# Fitting a nanobody to a DUF1735 protein

How does a binder cover exposed aromatic and aliphatic side chains while also satisfying the hydroxyls, charges and backbone groups beside them? That is the problem at this site on a DUF1735 domain-containing protein from Alistipes. Every structure and binding effect here is a computed prediction, not an experimental finding.

Our target: MKKILRLFLVGSLLLVSCQDDEEMKYASVYFPLATWADGNGIFQTKFDFSRDTTYIVGAYCSGSIMPEHDIRVTMGLATDSLASAKQVSAAIQAYELLPESAYTVEPATLECTIRRGTERGDLLVTFHTSRLDADKKYILPLRIQSVSEYGIAPRYNTLFFGITKR

Our starting nanobody: EVQLVESGGGLVQAGGSLGLSCSASGLTVSSNIFGWYRQAPGKQREFVARIFVKGLTIYADTVKGRFTISRDNAKNTVYLQMNSLKPEDTAVYYCSSLDPLQRDYWGQGTLVTVSS

Modelled complex:
């Protein structure tokens, strides 16, 4: 079956539905890295904290056709989602929010473009880990905040990028 | 070195079926996102199907219900079963993978011709 059973809390009402494959049929935007997240919802990485590491955070528009227009994708920090996740997950509680001084983003606006006829736009994140506590674990929480066309996928639209020492 | 090798293409009558395979080396099928794309002569490459690391699949609207992507992790191979084929499905079919470093890999393609 192509639908996922899930519970929705809408005011006082719980709804159970399976909507997995419909949400991914459209030209909708998501983070492929989120699909590698572990059972706790964290995309785990191990870095040499003594040097900078640059990572590609891709936004994909995946669906039945290539986009007919450029899609401007704006990402944002999902600090609220991380805070909520820490309330219910001991695994996530073990992580600190990555300080803003510990990374830079290119472009700094947290925007990328998926050009028409392509399916991918990239954001480059450079992690500056040399001043971090190497005995702690960190999360950079990102979301797809808005798109200029099509839609935001209801799955994989949030990325908890986990950073730990090698 | 990563290599993706498609096989199974050929000539088939409309309404028929054909199975494509993508054998991977230099990477692990269960650890990467795989997709099938196709390109007809003079046309833009189009998405056909994708299988995500945890097994979720998505399909182009034009093939949904007729095509099935699957994988055999033990054989390190990804498949595309194509049923109810139409002349419009005639194209070179490409296997593609995406790794966690966001690097793309592509096969050489296999030709599928659907005659009326």
């Amino acid at each position: 079956m192509k639908k996922i059973l899930r519970l929705f809390l809408v005011g006082s009402l719980l709804l159970v539905s399976c909507q997995d494959d419909e949400e991914m049929k459209y030209a909708s935007v998501y983070f492929p890295l989120a699909t590698w997240a572990d059972g706790n919802g964290i995309f785990q990485t191990k870095f040499d904290f003594s040097r900078d590491t640059t990572y590609i955070v891709g936004a994909y528009c995946s669906g039945s056709i290539m986009p007919e227009h450029d899609i401007r994708v704006t990402m944002g920090l999902a600090t609220d989602s991380l805070a909520s996740a820490k309330q219910v997950s001991a695994a996530i509680q073990a992580y600190e929010l990555l300080p803003e001084s510990a990374y830079t983003v290119e472009p700094a606006t947290l925007e990328c473009t998926i050009r028409r006829g392509t399916e991918r736009g990239d954001l480059l994140v450079t992690f500056h880990t040399s001043r971090l506590d190497a005995d702690k674990k960190y999360i950079l929480p990102l979301r797809i905040q808005s798109v200029s066309e099509y839609g935001i996928a209801p799955r994989y639209n949030t990325l908890f990028f986990g950073i730990t020492k090698r | 070195e990563v290599q993706l090798v498609e096989s199974g293409g050929g000539l088939v009558q409309a309404g028929g079926s054909l199975g494509l395979s993508c054998s991977a080396s230099g990477l692990t099928v269960s650890s990467n996102i795989f997709g099938w794309y196709r390109q007809a002569p003079g046309k833009q490459r189009e998405f056909v199907a994708r299988i995500f690391v945890k097994g979720l699949t998505i399909y182009a609207d034009t093939v949904k219900g007729r095509f099935t992507i699957s994988r055999d992790n033990a054989k390190n191979t990804v498949y595309l079963q194509m049923n109810s084929l139409k002349p419009e499905d005639t194209a070179v079919y490409y296997c593609s993978s995406l790794d966690p470093l966001q690097r793309d890999y592509w096969g050489q393609g296999t030709l599928v011709t659907v005659s009326s």

Numbering is sequential along each chain, with no antibody scheme. Replacements are always in the binder, and each round is built on, and compared with, the best design so far.

## F52->G/L56->Y/L101->S/D104->G

In CDR2, F52 rests against the target's M24, Y30 and T35, and L56 against its D20. In CDR3, L101 meets target Y55, while D104 grazes target R120.

These replacements are predicted to weaken binding greatly, leaving no reliable placement. Losing the F52 ring may matter, but we cannot separate four changes.

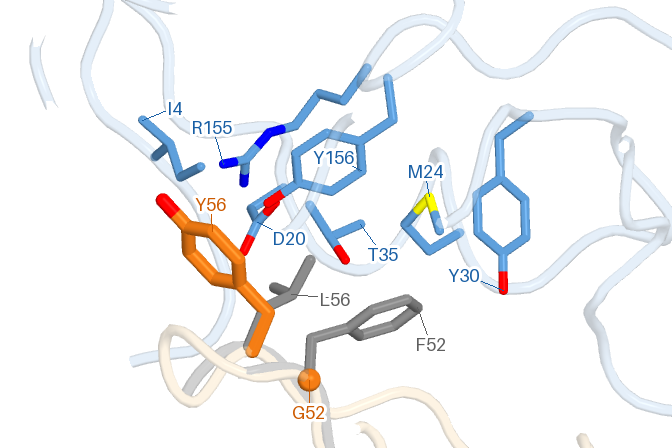
L56->Y and F52->G (old side chains gray, new orange) on the earlier pose, with target D20, M24, Y30 and T35 in blue. Dashes in these pictures mark polar contacts in a single prediction; the text counts only contacts that most of the models share.

## S31->L/N32->K/F52->Y/V53->I

In CDR1, the backbone of S31 hydrogen-bonds to target W36, which N32 brushes. In CDR2, V53 leans on that tryptophan, and F52 covers target M24, Y30 and T35.

The variant ranks far worse, and its position is uncertain. All four side chains grow, so crowding is one possibility.

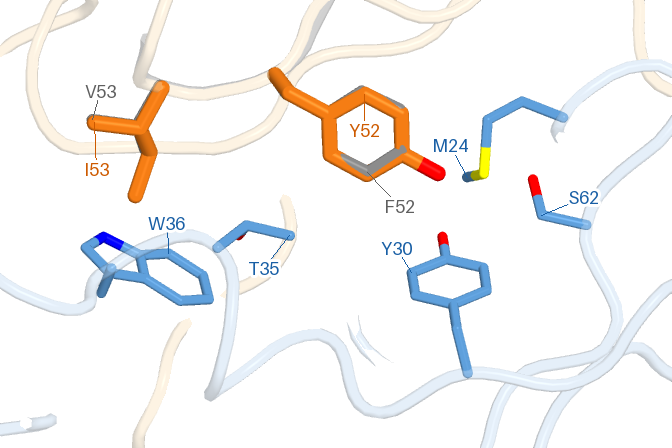
F52->Y and V53->I on the earlier pose, with target M24, Y30, T35 and W36.

## I33->E/K54->R/D99->A/P100->D

CDR1's I33 touches target P32 and W36, and CDR2's K54 bonds to the target's A37 backbone. In CDR3, D99 skims target W36, while P100 contacts target W36 and F43 and bonds through its backbone to target Y55.

Affinity is expected to fall sharply, with no dependable pose. Two new carboxylates would face nonpolar surface, where shedding their water is probably costly.

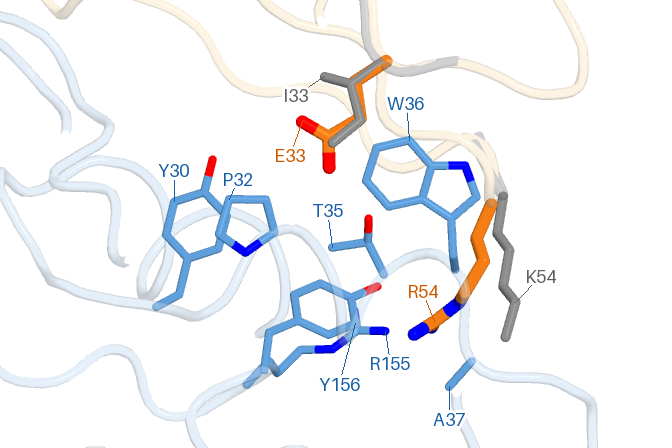
K54->R and I33->E on the earlier pose, with target P32, W36 and A37.

## V53->I/K54->M/P100->E/L101->I

Here binder V53 and P100 both touch target W36, with P100 also reaching target F43. K54 bonds to target A37, and L101 lies against target Y55.

The set is predicted to destabilize the complex. Binder I53 adds target T35, but M54 loses its hydrogen bond, I101 makes only faint contact, and framework A60 leaves target S64. E100 keeps the backbone bond but gives up target F43. These losses plausibly outweigh the gain.

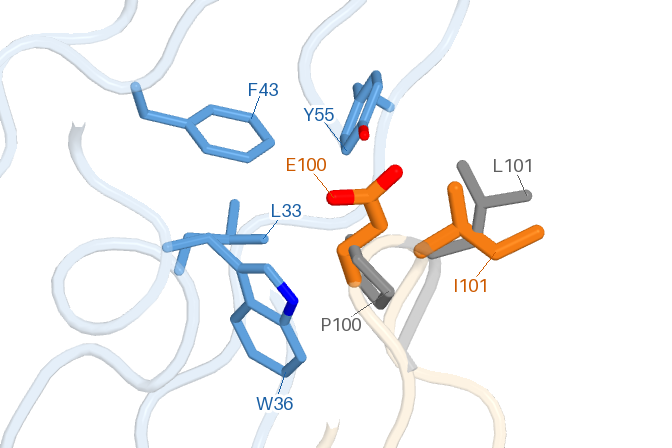
P100->E and L101->I, with target W36, F43 and Y55.

## S31->F/I33->V

Back in CDR1, S31 makes its backbone bond to target W36, and I33 spans target P32 and W36.

This pair ranks worse. F31 keeps the bond without adding packing, and the shorter V33 loses target P32, although binder L98 gains target W36. The new ring may simply have little to cover.

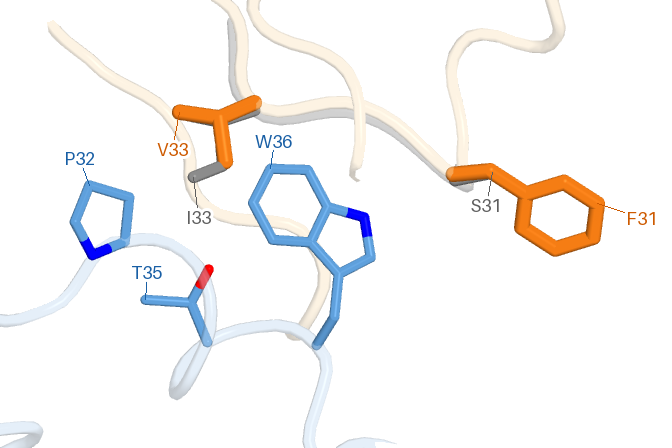
I33->V and S31->F, with target P32, T35 and W36.

## R50->K/L56->K/L101->M/Q102->L

CDR2's R50 hydrogen-bonds to target S62 and forms a salt bridge with target E119. Binder L56 meets target D20, and L101 target Y55. CDR3's Q102 lies against target L33 and I56, its backbone bonded to target R120.

Together these are predicted to strengthen binding, and we carry all four forward. L102 keeps glutamine's contacts and adds target P32 and V57, while binder L98 lets go of P32. K50 preserves both polar interactions, M101 makes only light contact, and K56 sits near the like charge of target R155. Leucine in a nonpolar patch is the likeliest benefit, though nothing isolates it.

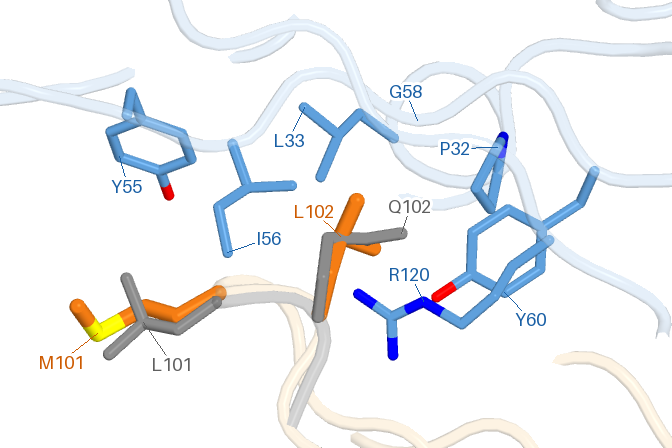
Q102->L and L101->M, with target P32, L33, Y55, I56 and R120.

## N32->H/L98->G

Binder N32 only brushes target W36, whereas CDR3's L98 now sits against target W36 and Y60.

A large loss of affinity is expected, and the pose becomes unreliable. Glycine could leave a gap between those rings and loosen the loop, though histidine may contribute too.

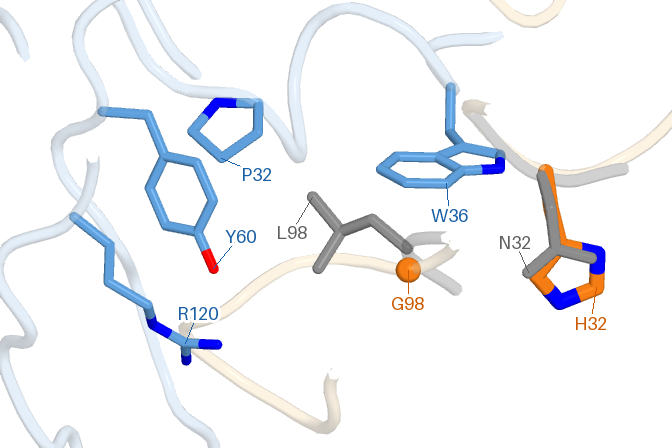
L98->G and N32->H on the earlier pose, with target W36 and Y60.

## S31->N/F52->D/K56->R/L98->V

Binder S31 bonds to target W36, F52 covers target Y30 and T35, K56 neighbors target R155, and L98 touches target W36 and Y60.

The result ranks far worse despite new hydrogen bonds, including N31 to target W36 and R56 to target Y156. D52 and V98 hardly reach the target, and R56 remains near a like charge. The polar gains apparently cannot repay the lost packing.

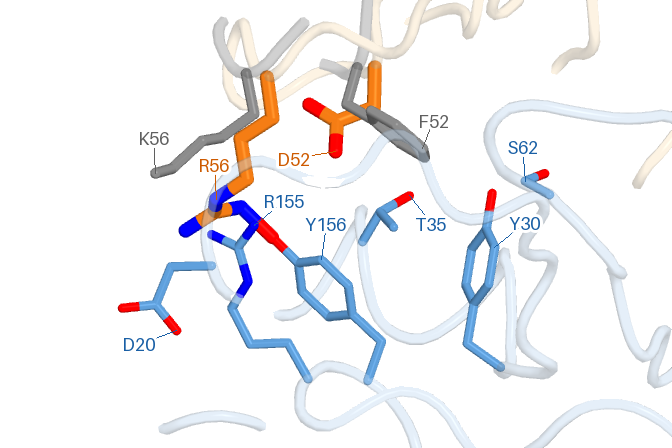
K56->R and F52->D, with target Y30, T35, R155 and Y156.

## K50->M/P100->F

Binder K50 engages target S62 and E119. P100 rests on target W36 and bonds to target Y55.

The complex is predicted to be strongly destabilized, with no trustworthy arrangement. Methionine cannot form the salt bridge, and phenylalanine removes proline's restraint on the loop; either could be responsible.

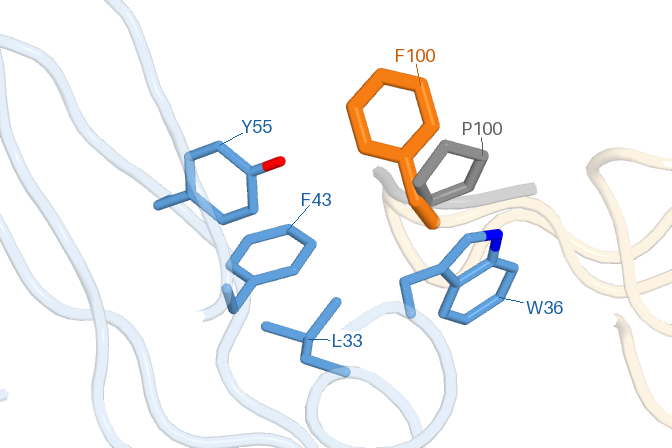
P100->F on the earlier pose, with target W36, F43 and Y55.

## K54->Q/L102->I

Binder K54 bonds to the target's A37 backbone, and L102 nestles among target P32, L33, I56 and V57.

Modest as they look, the replacements are predicted to weaken binding greatly, leaving the placement unresolved. Isoleucine's earlier branch might fit poorly, or glutamine might miss lysine's bond.

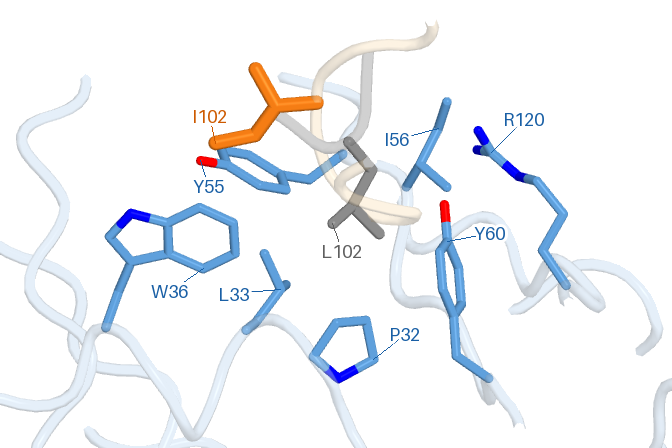
L102->I on the earlier pose, with target P32, L33, I56 and R120.

## K56->Y/Y59->V/L98->I/L102->P

Binder K56 is near target R155, and CDR2's Y59 grazes target S64. L98 meets target W36 and Y60, while L102 fills its nonpolar patch.

This combination ranks far worse. Binder Y56 lies against target R155 and a few contacts appear elsewhere, but V59 has no lasting partner and I98 loses target W36. P102 retains only target I56 and the backbone bond to target R120. Thinner CDR3 packing is a likely cause.

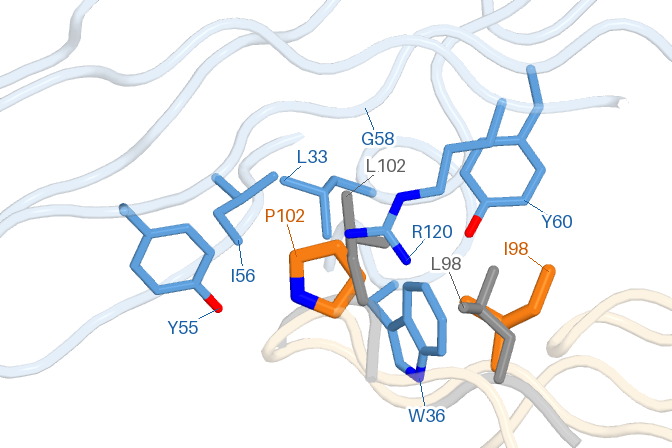
L102->P and L98->I, with target L33, W36, I56, Y60 and R120.

## F52->L/L102->F

Binder F52 contacts target Y30 and T35, and L102 contacts target P32, L33, I56 and V57.

Exchanging them is expected to reduce affinity severely, and no clear pose emerges. Both positions stay hydrophobic, which suggests that shape matters at one or both.

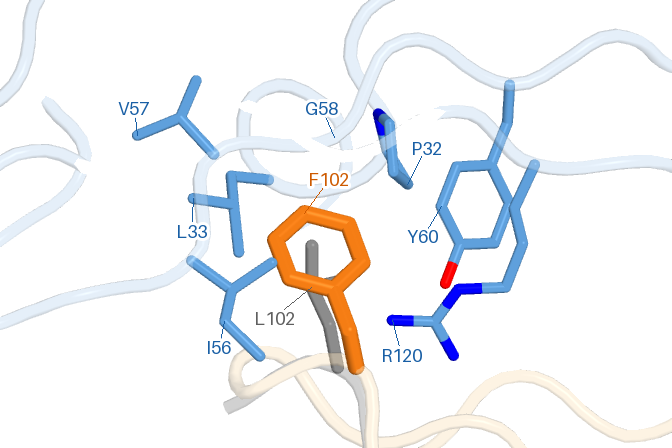
L102->F on the earlier pose, with target P32, L33, I56 and V57.

## F52->W/K56->A

Again we start with binder F52 against target Y30 and T35, and K56 close to target R155.

The pair is expected to enhance affinity, so both replacements stay. W52 keeps those contacts, reaches target S62 and hydrogen-bonds to target Y30. A56 has no steady partner but removes the like-charge pairing. Binder I58 takes over target G63 from framework F47, and framework D61 gains a backbone bond with target S64. The larger ring, the relieved repulsion or both could explain the improvement.

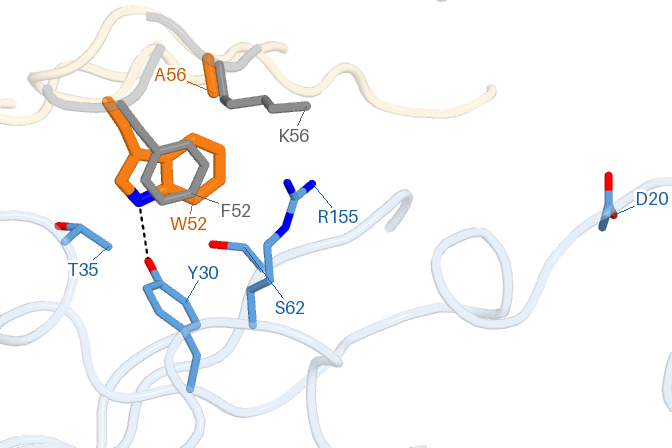
F52->W and K56->A, with target Y30, T35, S62 and R155.

## V53->D/D99->M

Binder V53 presses against target W36, which D99 only skims.

Predicted binding weakens sharply, and the pose is in doubt. A carboxylate against tryptophan's nonpolar surface may be unfavorable, or D99 may help shape CDR3.

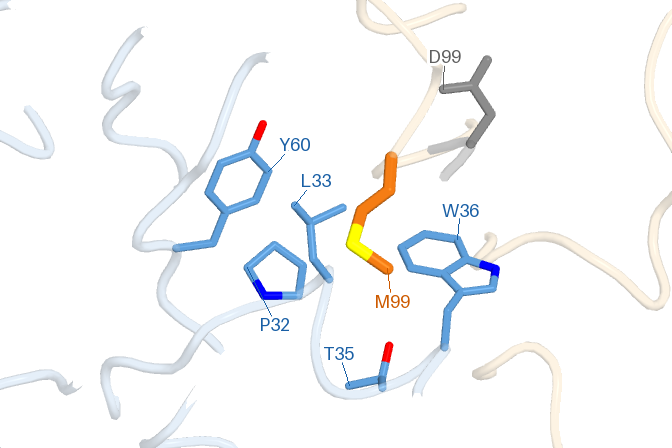
D99->M on the earlier pose, with target L33, T35 and W36.

## S31->T/I33->L/L98->I/D99->L

Binder S31, I33 and, faintly, D99 all meet target W36, while L98 touches target Y60.

The variant ranks far worse and has no convincing placement. The contacts do not reveal which replacement is responsible.

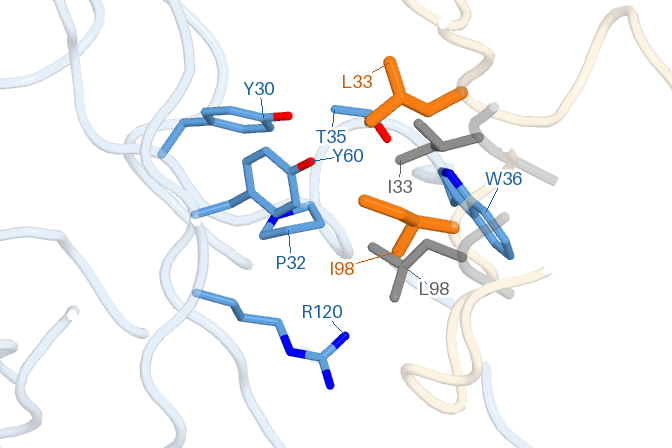
L98->I and I33->L, with target P32, W36 and Y60.

## What the predictions favor

The best design overall carries R50->K/F52->W/L56->A/L101->M/Q102->L. It ranks far better than the start, with a confidently predicted interface.

Its sequence: EVQLVESGGGLVQAGGSLGLSCSASGLTVSSNIFGWYRQAPGKQREFVAKIWVKGATIYADTVKGRFTISRDNAKNTVYLQMNSLKPEDTAVYYCSSLDPMLRDYWGQGTLVTVSS

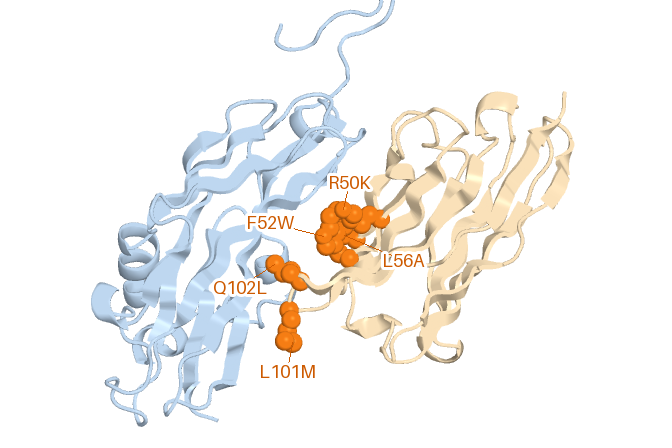
The whole final complex, target pale blue and binder pale orange, with side chains that differ from the start as orange spheres.

The predictions favor closely fitted nonpolar side chains. Binder L102 covers target P32, L33, I56, V57 and Y60, and L98 also meets that tyrosine. Binder I33, V53 and P100 surround target W36. At binder position 52, tryptophan offers both a broad ring and a hydrogen bond to target Y30.

Around this core, the models favor a positive residue at binder position 50 for target E119 and S62, lysine at 54 for the target's A37 backbone, and a small neutral residue at 56. Binder Y37 bonds to target E119, D104 pairs with target R120, and the backbones of S31, P100 and L102 supply further hydrogen bonds.

Since replacements always came in groups, the warnings are inferences: avoid acids facing target W36, smaller side chains at binder positions 52 and 98, and the assumption that any hydrophobic residue can stand in for leucine at 102.